Interviewer: A glutamate stands out at this site, hydrogen-bonded by three binder side chains at once. It belongs to our target, a DUF4729 domain-containing protein from Cellia.

The target sequence is: MQRLKLIRKPTQQQQQQQQQQQKPAASKLTKSNTIAPAHCPQPDCDQILLASNFLQHYLRDHSHLNFIAIEDRETMLFQFEESAFPLNEPFCLGILAYGGREPCRPENRPAAVGYATENQFLPQQYKYLKDFLPVLVMGCRTTRFHEEVAVEVHQQGEERNVSLVFWLLTMSTSVPLLGYLSVSDVLLRHRRRSMVKLRELTNSSSEFPGIGCLSKEWNLLQLQRKEIDVLSHGGTSLIKLEVMIDGPC

The starting nanobody, numbered sequentially rather than by an antibody scheme, is: QVQLQESGGGLVQAGGSLRLSCAASGNTKGIYFRGWYRQAPGKERELVASITINGRTDYADSVKGRFTISRDNAKNTVYLQMNSLKPEDTAVYYCAASNSAVIFLRSSHPDGFDYWGQGTQVTVSS

The predicted pose of the binder on its target:
Amino acid sequence: MQRLKLIRKPTQQQQQQQQQQQKPAASKLTKSNTIAPAHCPQPDCDQILLASNFLQHYLRDHSHLNFIAIEDRETMLFQFEESAFPLNEPFCLGILAYGGREPCRPENRPAAVGYATENQFLPQQYKYLKDFLPVLVMGCRTTRFHEEVAVEVHQQGEERNVSLVFWLLTMSTSVPLLGYLSVSDVLLRHRRRSMVKLRELTNSSSEFPGIGCLSKEWNLLQLQRKEIDVLSHGGTSLIKLEVMIDGPC
Amino acid sequence: QVQLQESGGGLVQAGGSLRLSCAASGNTKGIYFRGWYRQAPGKERELVASITINGRTDYADSVKGRFTISRDNAKNTVYLQMNSLKPEDTAVYYCAASNSAVIFLRSSHPDGFDYWGQGTQVTVSS
Repeated sequence: MQRLKLIRKPTQQQQQQQQQQQKPAASKLTKSNTIAPAHCPQPDCDQILLASNFLQHYLRDHSHLNFIAIEDRETMLFQFEESAFPLNEPFCLGILAYGGREPCRPENRPAAVGYATENQFLPQQYKYLKDFLPVLVMGCRTTRFHEEVAVEVHQQGEERNVSLVFWLLTMSTSVPLLGYLSVSDVLLRHRRRSMVKLRELTNSSSEFPGIGCLSKEWNLLQLQRKEIDVLSHGGTSLIKLEVMIDGPC
Repeated sequence: QVQLQESGGGLVQAGGSLRLSCAASGNTKGIYFRGWYRQAPGKERELVASITINGRTDYADSVKGRFTISRDNAKNTVYLQMNSLKPEDTAVYYCAASNSAVIFLRSSHPDGFDYWGQGTQVTVSS
């Protein structure tokens, strides 16, 4: 079985070549891809996303983000520090091009098994990803999960009330798709893990998660301040996030 | 565009110490992560140590307590101090850098880092 390898970020020259190849008119979507347009969730980005331009847009205009092709149940590990990210602003840890089970066989790829995806206008080195499903790994440091009843720690300042929240976004989930998110410390002694449904981009709006986005609908992983402090050793060490996508058999 | 140059490799007896240096040149303002990978013969390349612009560090379990990563911002240089060296530390050591505040953490996946050095050999004899 041929395993897909990590794909390097486009070089500056490759990005310029992509820009010089003027975009054709938006390609016609298949009937399974007729979903509403959505705004790009990245800060200060005005791009309107369709299933056809989603991956191209990220590779061209958000090339600073990590990008990798993965297959079903392949674990991807990210390492970061909480302080790298702004409060109450969603951030993207990276982009996964999900290829399904044994994606070397085109009939196994997400487009062939019913996911509404067909990535158009890709650079030559990425054209094989036309039928993979792009998935954004999203996070947010948020203060909007406060309890209504006042507790003694309620008013200690923003850092004491900060939650760290993770979720997965894609353009379409016409076929159910699950992910596993796991956060651990660098020593792998402590873990918080959750199974999540992939969210559709149009259902996730530009607003980051608030009180009503709690994990009782099992679509995000939430860590409270005390948990974050344990996992980061009081902010002195990095946090590890594992992501795995588990498609239907 | 960033160029990375390693130095300080060589032959050392077990129990000895060695210090690797990685000088960065070019447009280094966007670099968030600097790190060291190593690749032993017949093995996959693995992340050994990393450091962020804020000075936070991480180490592979096999080197924790023996190796120390540090940086000198005035020289755009990152160091790997290697103490209590063992024969299994024998490898080619590569320095790497990334503009991303997030890196992939896999022993054989260099794609989390944007820039790579040419490598320097470290040999630890019994």

How do they meet?

Designer: Every structure and binding effect here is computed, not measured. That glutamate, E81, is held by the binder's Y32 in CDR1 and T52 and N54 in CDR2. CDR3 pairs its backbone with a target strand at L77 and Q79, laying side chains over the target's hydrophobic I68, M76, F78 and L93.

Interviewer: Assume N54G and R106S are introduced together. Is binding predicted to drop?

Designer: No, it's predicted to stay about level. The binder's N54 gives up its hydrogen bond to target E81. In CDR3, serine at 106 still touches target M76 but loses arginine's salt bridge to E74. The contacts don't explain why these losses cost so little. The starting design remains our baseline, the design each variant is built on and compared with.

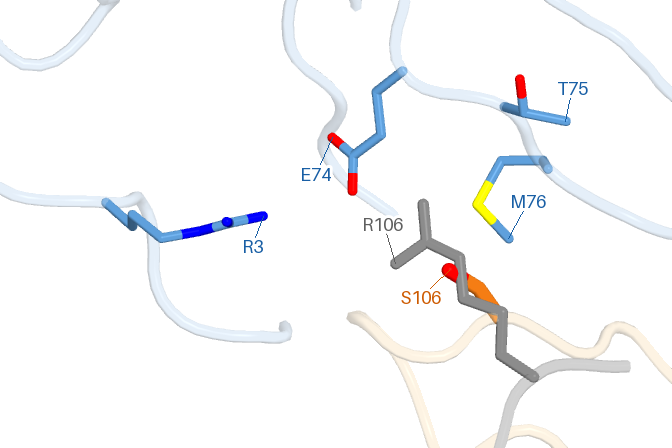
R106S beside target E74 and M76, with the old side chain gray, the new one orange and target residues blue. Only one of the repeated predictions is pictured each time, with dashes for its possible hydrogen bonds; the text follows the consensus of the predictions, so the two can differ.

Interviewer: Is predicted binding lost with V102I in CDR3?

Designer: Yes, it declines. The binder's V102 sits against target F78, F85 and L93 while its backbone hydrogen-bonds to N66. Isoleucine's extra carbon may crowd that hydrophobic spot, but this variant can't be placed reliably on the target, so that is only an inference. Valine stays.

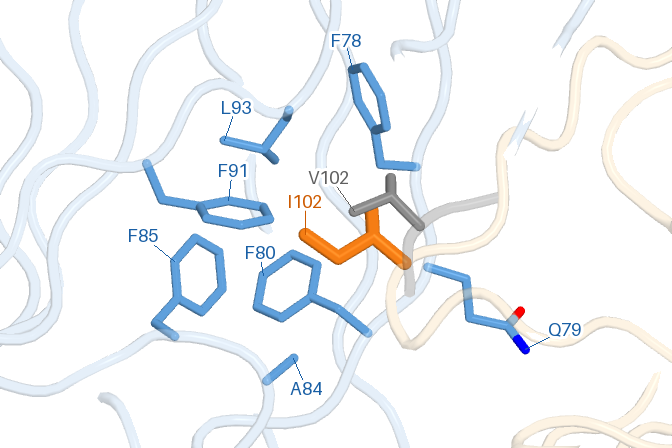
V102I among target F78, F80, F85, F91 and L93.

Interviewer: Does N54G on its own raise, lower or preserve predicted binding?

Designer: It lowers it sharply, leaving no trustworthy model of the complex. Glycine removes the amide that touches and hydrogen-bonds to target E81, and may loosen CDR2. Yet the same edit is tolerated alongside R106S, so the lost bond can't be the whole explanation. The baseline keeps N54.

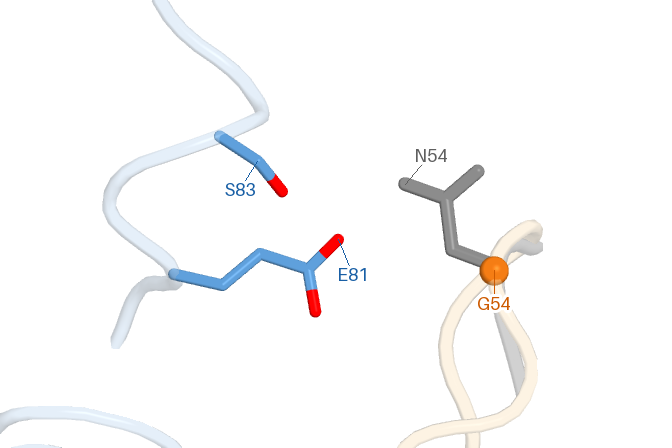
N54G near target E81 and S83.

Interviewer: How does F104M alter the way the binder recognises the target?

Designer: Recognition is predicted to improve. This CDR3 phenylalanine lies against target N66, I68, M76 and F78. Methionine keeps those neighbours and adds F67, perhaps because a flexible chain follows the surface better than a rigid ring. The binder's R106 also gains a hydrogen bond to the backbone of target A69, although binder D58 and K64 let go of target Q79 and L187, respectively. This variant becomes the baseline.

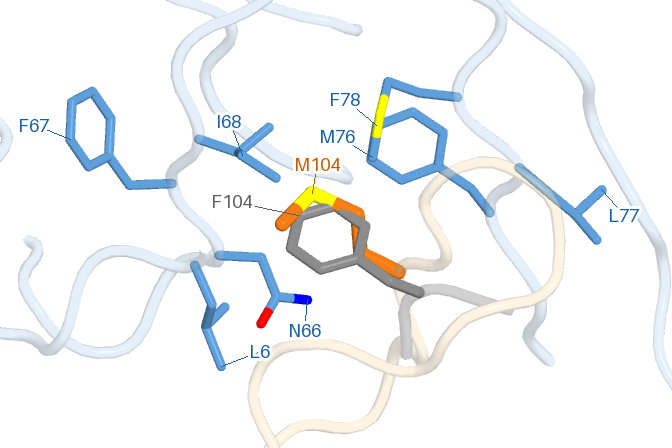
F104M with target N66, F67, I68, M76 and F78.

Interviewer: Classify D58E in CDR2: enhancing, neutral or detrimental?

Designer: Neutral for predicted affinity. In this baseline, the binder's D58 rests on target L238 and forms a salt bridge with K240. The longer glutamate carries the same charge and does both, adding a hydrogen bond to the L238 backbone without clear benefit. Aspartate stays.

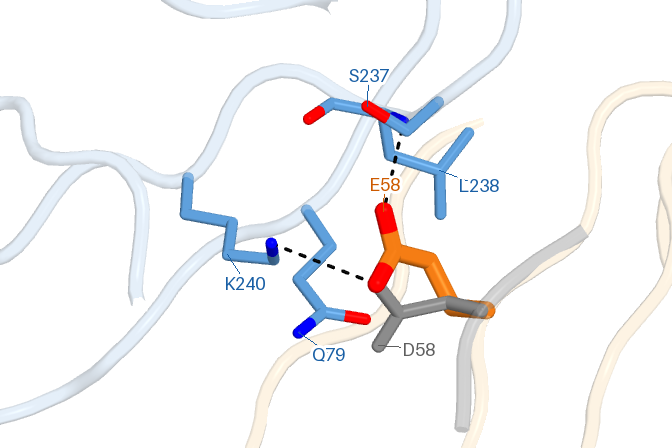
D58E beside target Q79, L238 and K240.

Interviewer: Suppose CDR3 takes I103L and R106K. Is binding predicted to drop?

Designer: No, it's predicted to rise. Leucine retains isoleucine's backbone pairing with target Q79. Lysine, like arginine, touches target I68 and M76, bonds to the A69 backbone and pairs its charge with E74. The new contacts lie elsewhere: binder R56 with target L238, binder D58 with target Q79, and binder V102 with target F85. The loops may settle better, but neither edit can be credited alone. Both enter the baseline.

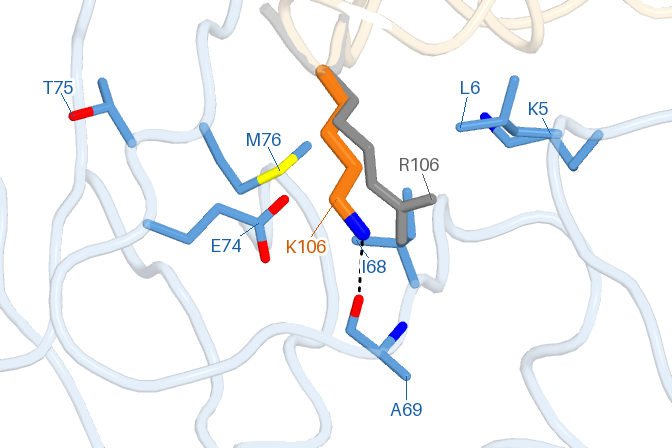
R106K with target I68, A69, E74 and M76.

Interviewer: Is binding lost with S50W in CDR2?

Designer: Yes, modelled binding declines. Serine only grazes target Q79 and L238, whereas tryptophan presses against both. Its binder neighbours seem to pay for that bulk: N54 loses its packing against target E81, R56 leaves target L238, and D58 loses its hydrogen bond to target Q79. The baseline keeps serine.

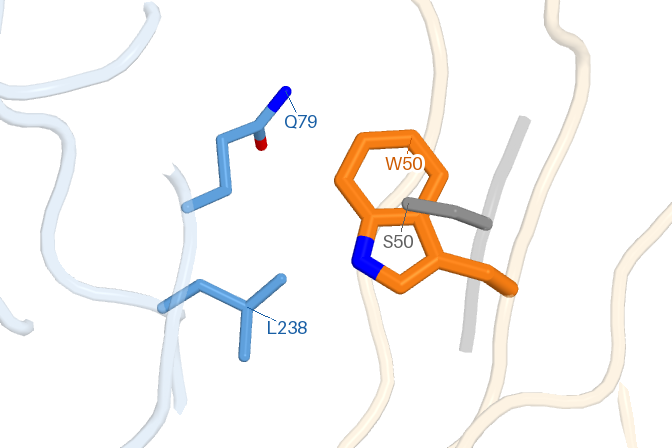
S50W beside target Q79 and L238.

Interviewer: Do D111T and Y115S, both in CDR3, raise, lower or preserve binding?

Designer: They roughly preserve it in the prediction. Binder position 111 trades a contact with target L6 for one with I68, while neither tyrosine nor serine at 115 engages the target consistently. Both positions look peripheral, and neither edit is kept.

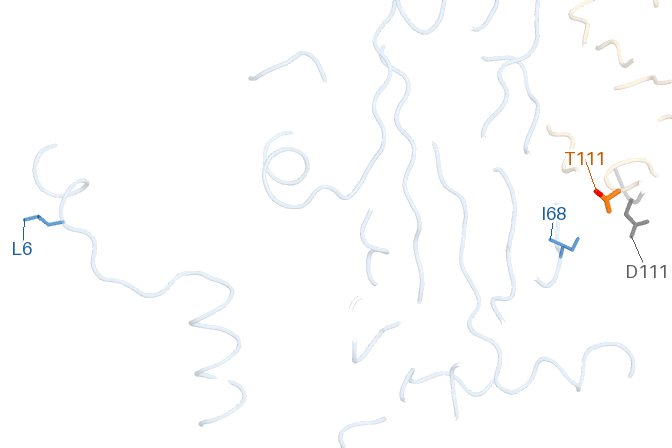
D111T near target L6 and I68.

Interviewer: How do L103N and D111N alter recognition?

Designer: Predicted recognition worsens. Asparagine at binder position 103 keeps the backbone pairing with target Q79 and adds another hydrogen bond to it, and binder L105 now touches Q79 too. At 111, asparagine leaves target L6 and merely brushes N66, F67 and I68. Stripping water from an amide at 103 might cost more than its bond repays, but the two effects can't be separated. The baseline stands.

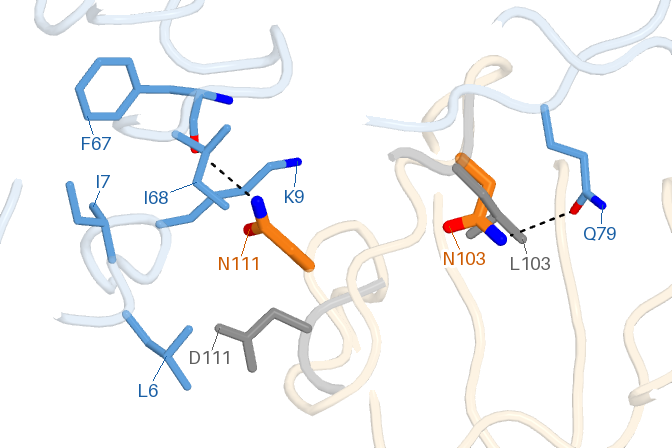
L103N and D111N with target L6, F67, I68 and Q79.

Interviewer: Is R56L in CDR2 enhancing, neutral or detrimental for affinity?

Designer: Enhancing, by prediction. Arginine stretches along the target loop from G235 to L238, bonding to the G235 backbone and forming a salt bridge with E81. Leucine gives up both bonds but still lies against E81, T236, S237 and L238. Binder D58 also loses its hydrogen bond to target Q79. A compact nonpolar side chain may cover this loop at less cost than a long, hydrated one. R56L joins the baseline.

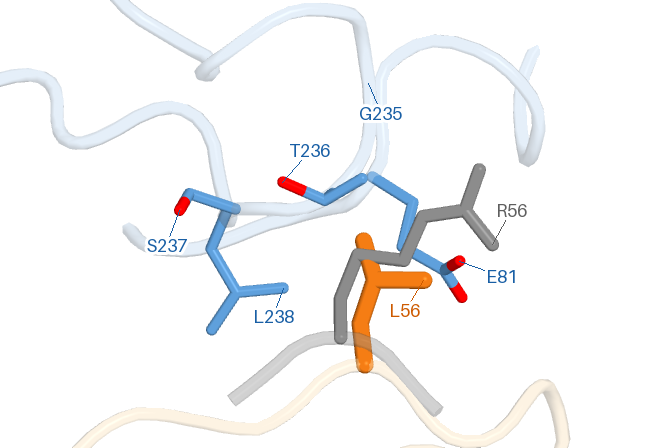
R56L beside target E81 and the loop from G235 to L238.

Interviewer: Assume Y32D and M104R come in together. Is binding predicted to drop?

Designer: Yes, it's predicted to drop steeply. Aspartate at 32 loses tyrosine's hold on target E81 and A84. Arginine at 104 keeps target N66 and I68 but abandons F67, M76 and F78. The binder shifts, picking up some contacts while its D58 loses the salt bridge to target K240. An acid near E81 and a charge on the hydrophobic patch are both plausible causes. Neither edit is kept.

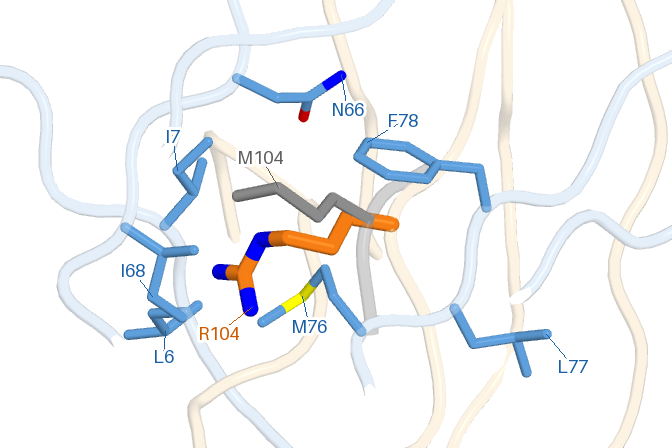
M104R among target N66, I68, M76 and F78.

Interviewer: Is binding lost with F113V and Y115S?

Designer: No, it's predicted to hold about steady. These late CDR3 positions make no lasting target contact before or after, which may be why their rings are dispensable. Binder D111 gains contact with target I68, and binder Y32 loses its packing against target E81. The baseline is unchanged.

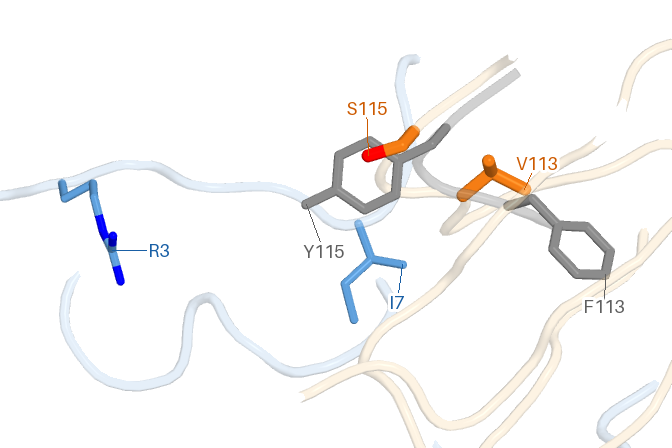
F113V and Y115S with target R3 and I7.

Interviewer: Say whether Y32N with T52S raises, lowers or preserves binding.

Designer: The pair raises predicted binding. Asparagine at 32 releases target E81 and A84, while serine at 52 keeps threonine's hydrogen bond to E81 without its packing. Nearby, binder S50 now bonds to target Q79, binder L56 reaches target G235, and binder T57 pairs backbones with target T236. Smaller side chains may let CDR2 sit closer, though neither edit is tested alone. Both go into the baseline.

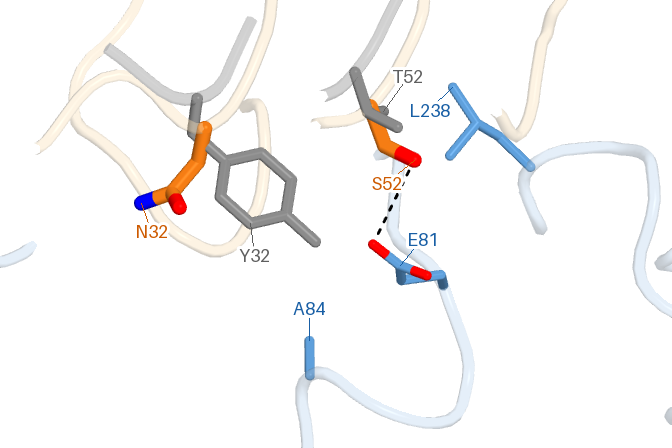
T52S and Y32N near target E81, A84 and L238.

Interviewer: What do T57A and D111E do to recognition?

Designer: It's essentially unchanged in the prediction. The binder's T57 pairs backbones with target T236 and L238, whereas alanine only skims L238. Position 111, unengaged in this baseline, reaches target I68 as glutamate. Other CDR2 contacts come and go, so gains may offset losses. Neither edit is carried forward.

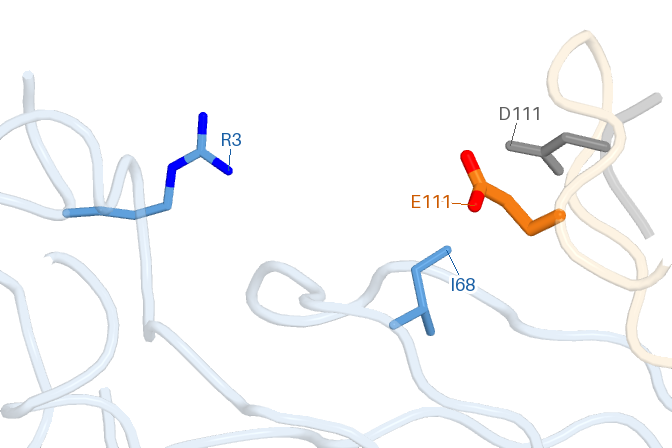
D111E near target R3 and I68.

Interviewer: How would you classify the effect of G112Y and D114E on affinity?

Designer: Strongly detrimental, as modelled. In CDR3, the G112 backbone hydrogen-bonds to target K5, and D114 rests against that lysine. Both contacts vanish, the binder moves, and its T57 loses the pairing with target T236 and L238. Glycine may permit a bend that tyrosine resists, but D114E could contribute too. The baseline stands.

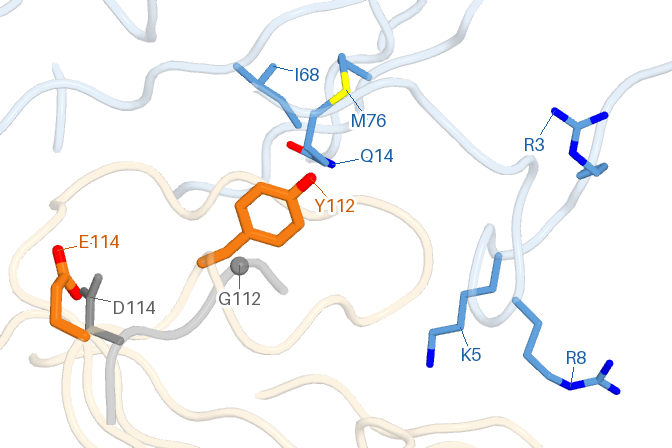
G112Y and D114E with target R3, K5, R8 and I68.

Interviewer: Suppose L105F and D111Y are introduced. Is binding predicted to drop?

Designer: Yes, it's predicted to weaken. Phenylalanine at binder position 105 keeps leucine's backbone pairing and packing with target L77 but loses Q79. Tyrosine at 111 gains target I68. Meanwhile CDR2 gains a hydrogen bond to target S83 but loses those from S50 to target Q79 and from T57 to target T236. Either ring could be disturbing the fit, and neither is kept.

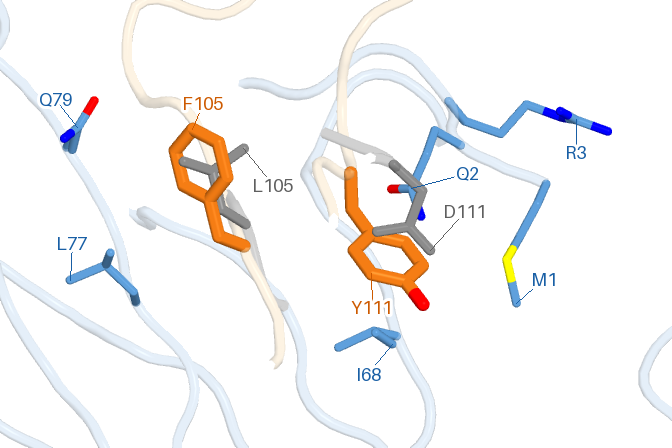
L105F and D111Y with target I68, L77 and Q79.

Interviewer: Which design comes out best overall?

Designer: The baseline carrying Y32N, T52S, R56L, I103L, F104M and R106K. It is predicted to bind far better than the start, with a confidently modelled interface.

Its sequence is: QVQLQESGGGLVQAGGSLRLSCAASGNTKGINFRGWYRQAPGKERELVASISINGLTDYADSVKGRFTISRDNAKNTVYLQMNSLKPEDTAVYYCAASNSAVLMLKSSHPDGFDYWGQGTQVTVSS

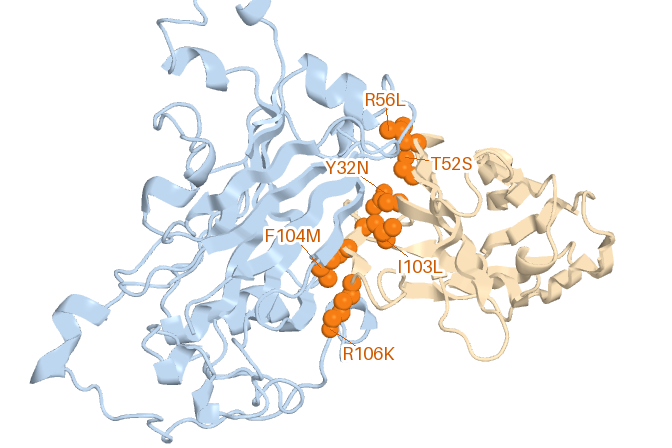
The final complex, with the target pale blue, the binder pale orange and side chains that differ from the start as orange spheres.

Interviewer: So what does this target want from a binder?

Designer: The predictions favor a CDR3 that pairs with the target strand at L77 and Q79, using leucines at binder positions 103 and 105. Valine at 102 and flexible methionine at 104 cover the hydrophobic patch around target F78. Lysine at 106 meets target E74, while binder G112 and D114 hold target K5.

In CDR2, they favor small polar residues: serine at 50 for target Q79, and serine at 52 and asparagine at 54 for target E81. Leucine at 56 and the backbone at 57 follow the target loop around T236, and an acid at 58 meets target K240. Binder positions 111, 113 and 115 appear more forgiving.

The predictions argue against extra bulk at 50 or 102, and against N54G alone. With less certainty about which edit is responsible, they also disfavor charges at 32 and 104, asparagine at 103, and aromatic rings at 105 or 112.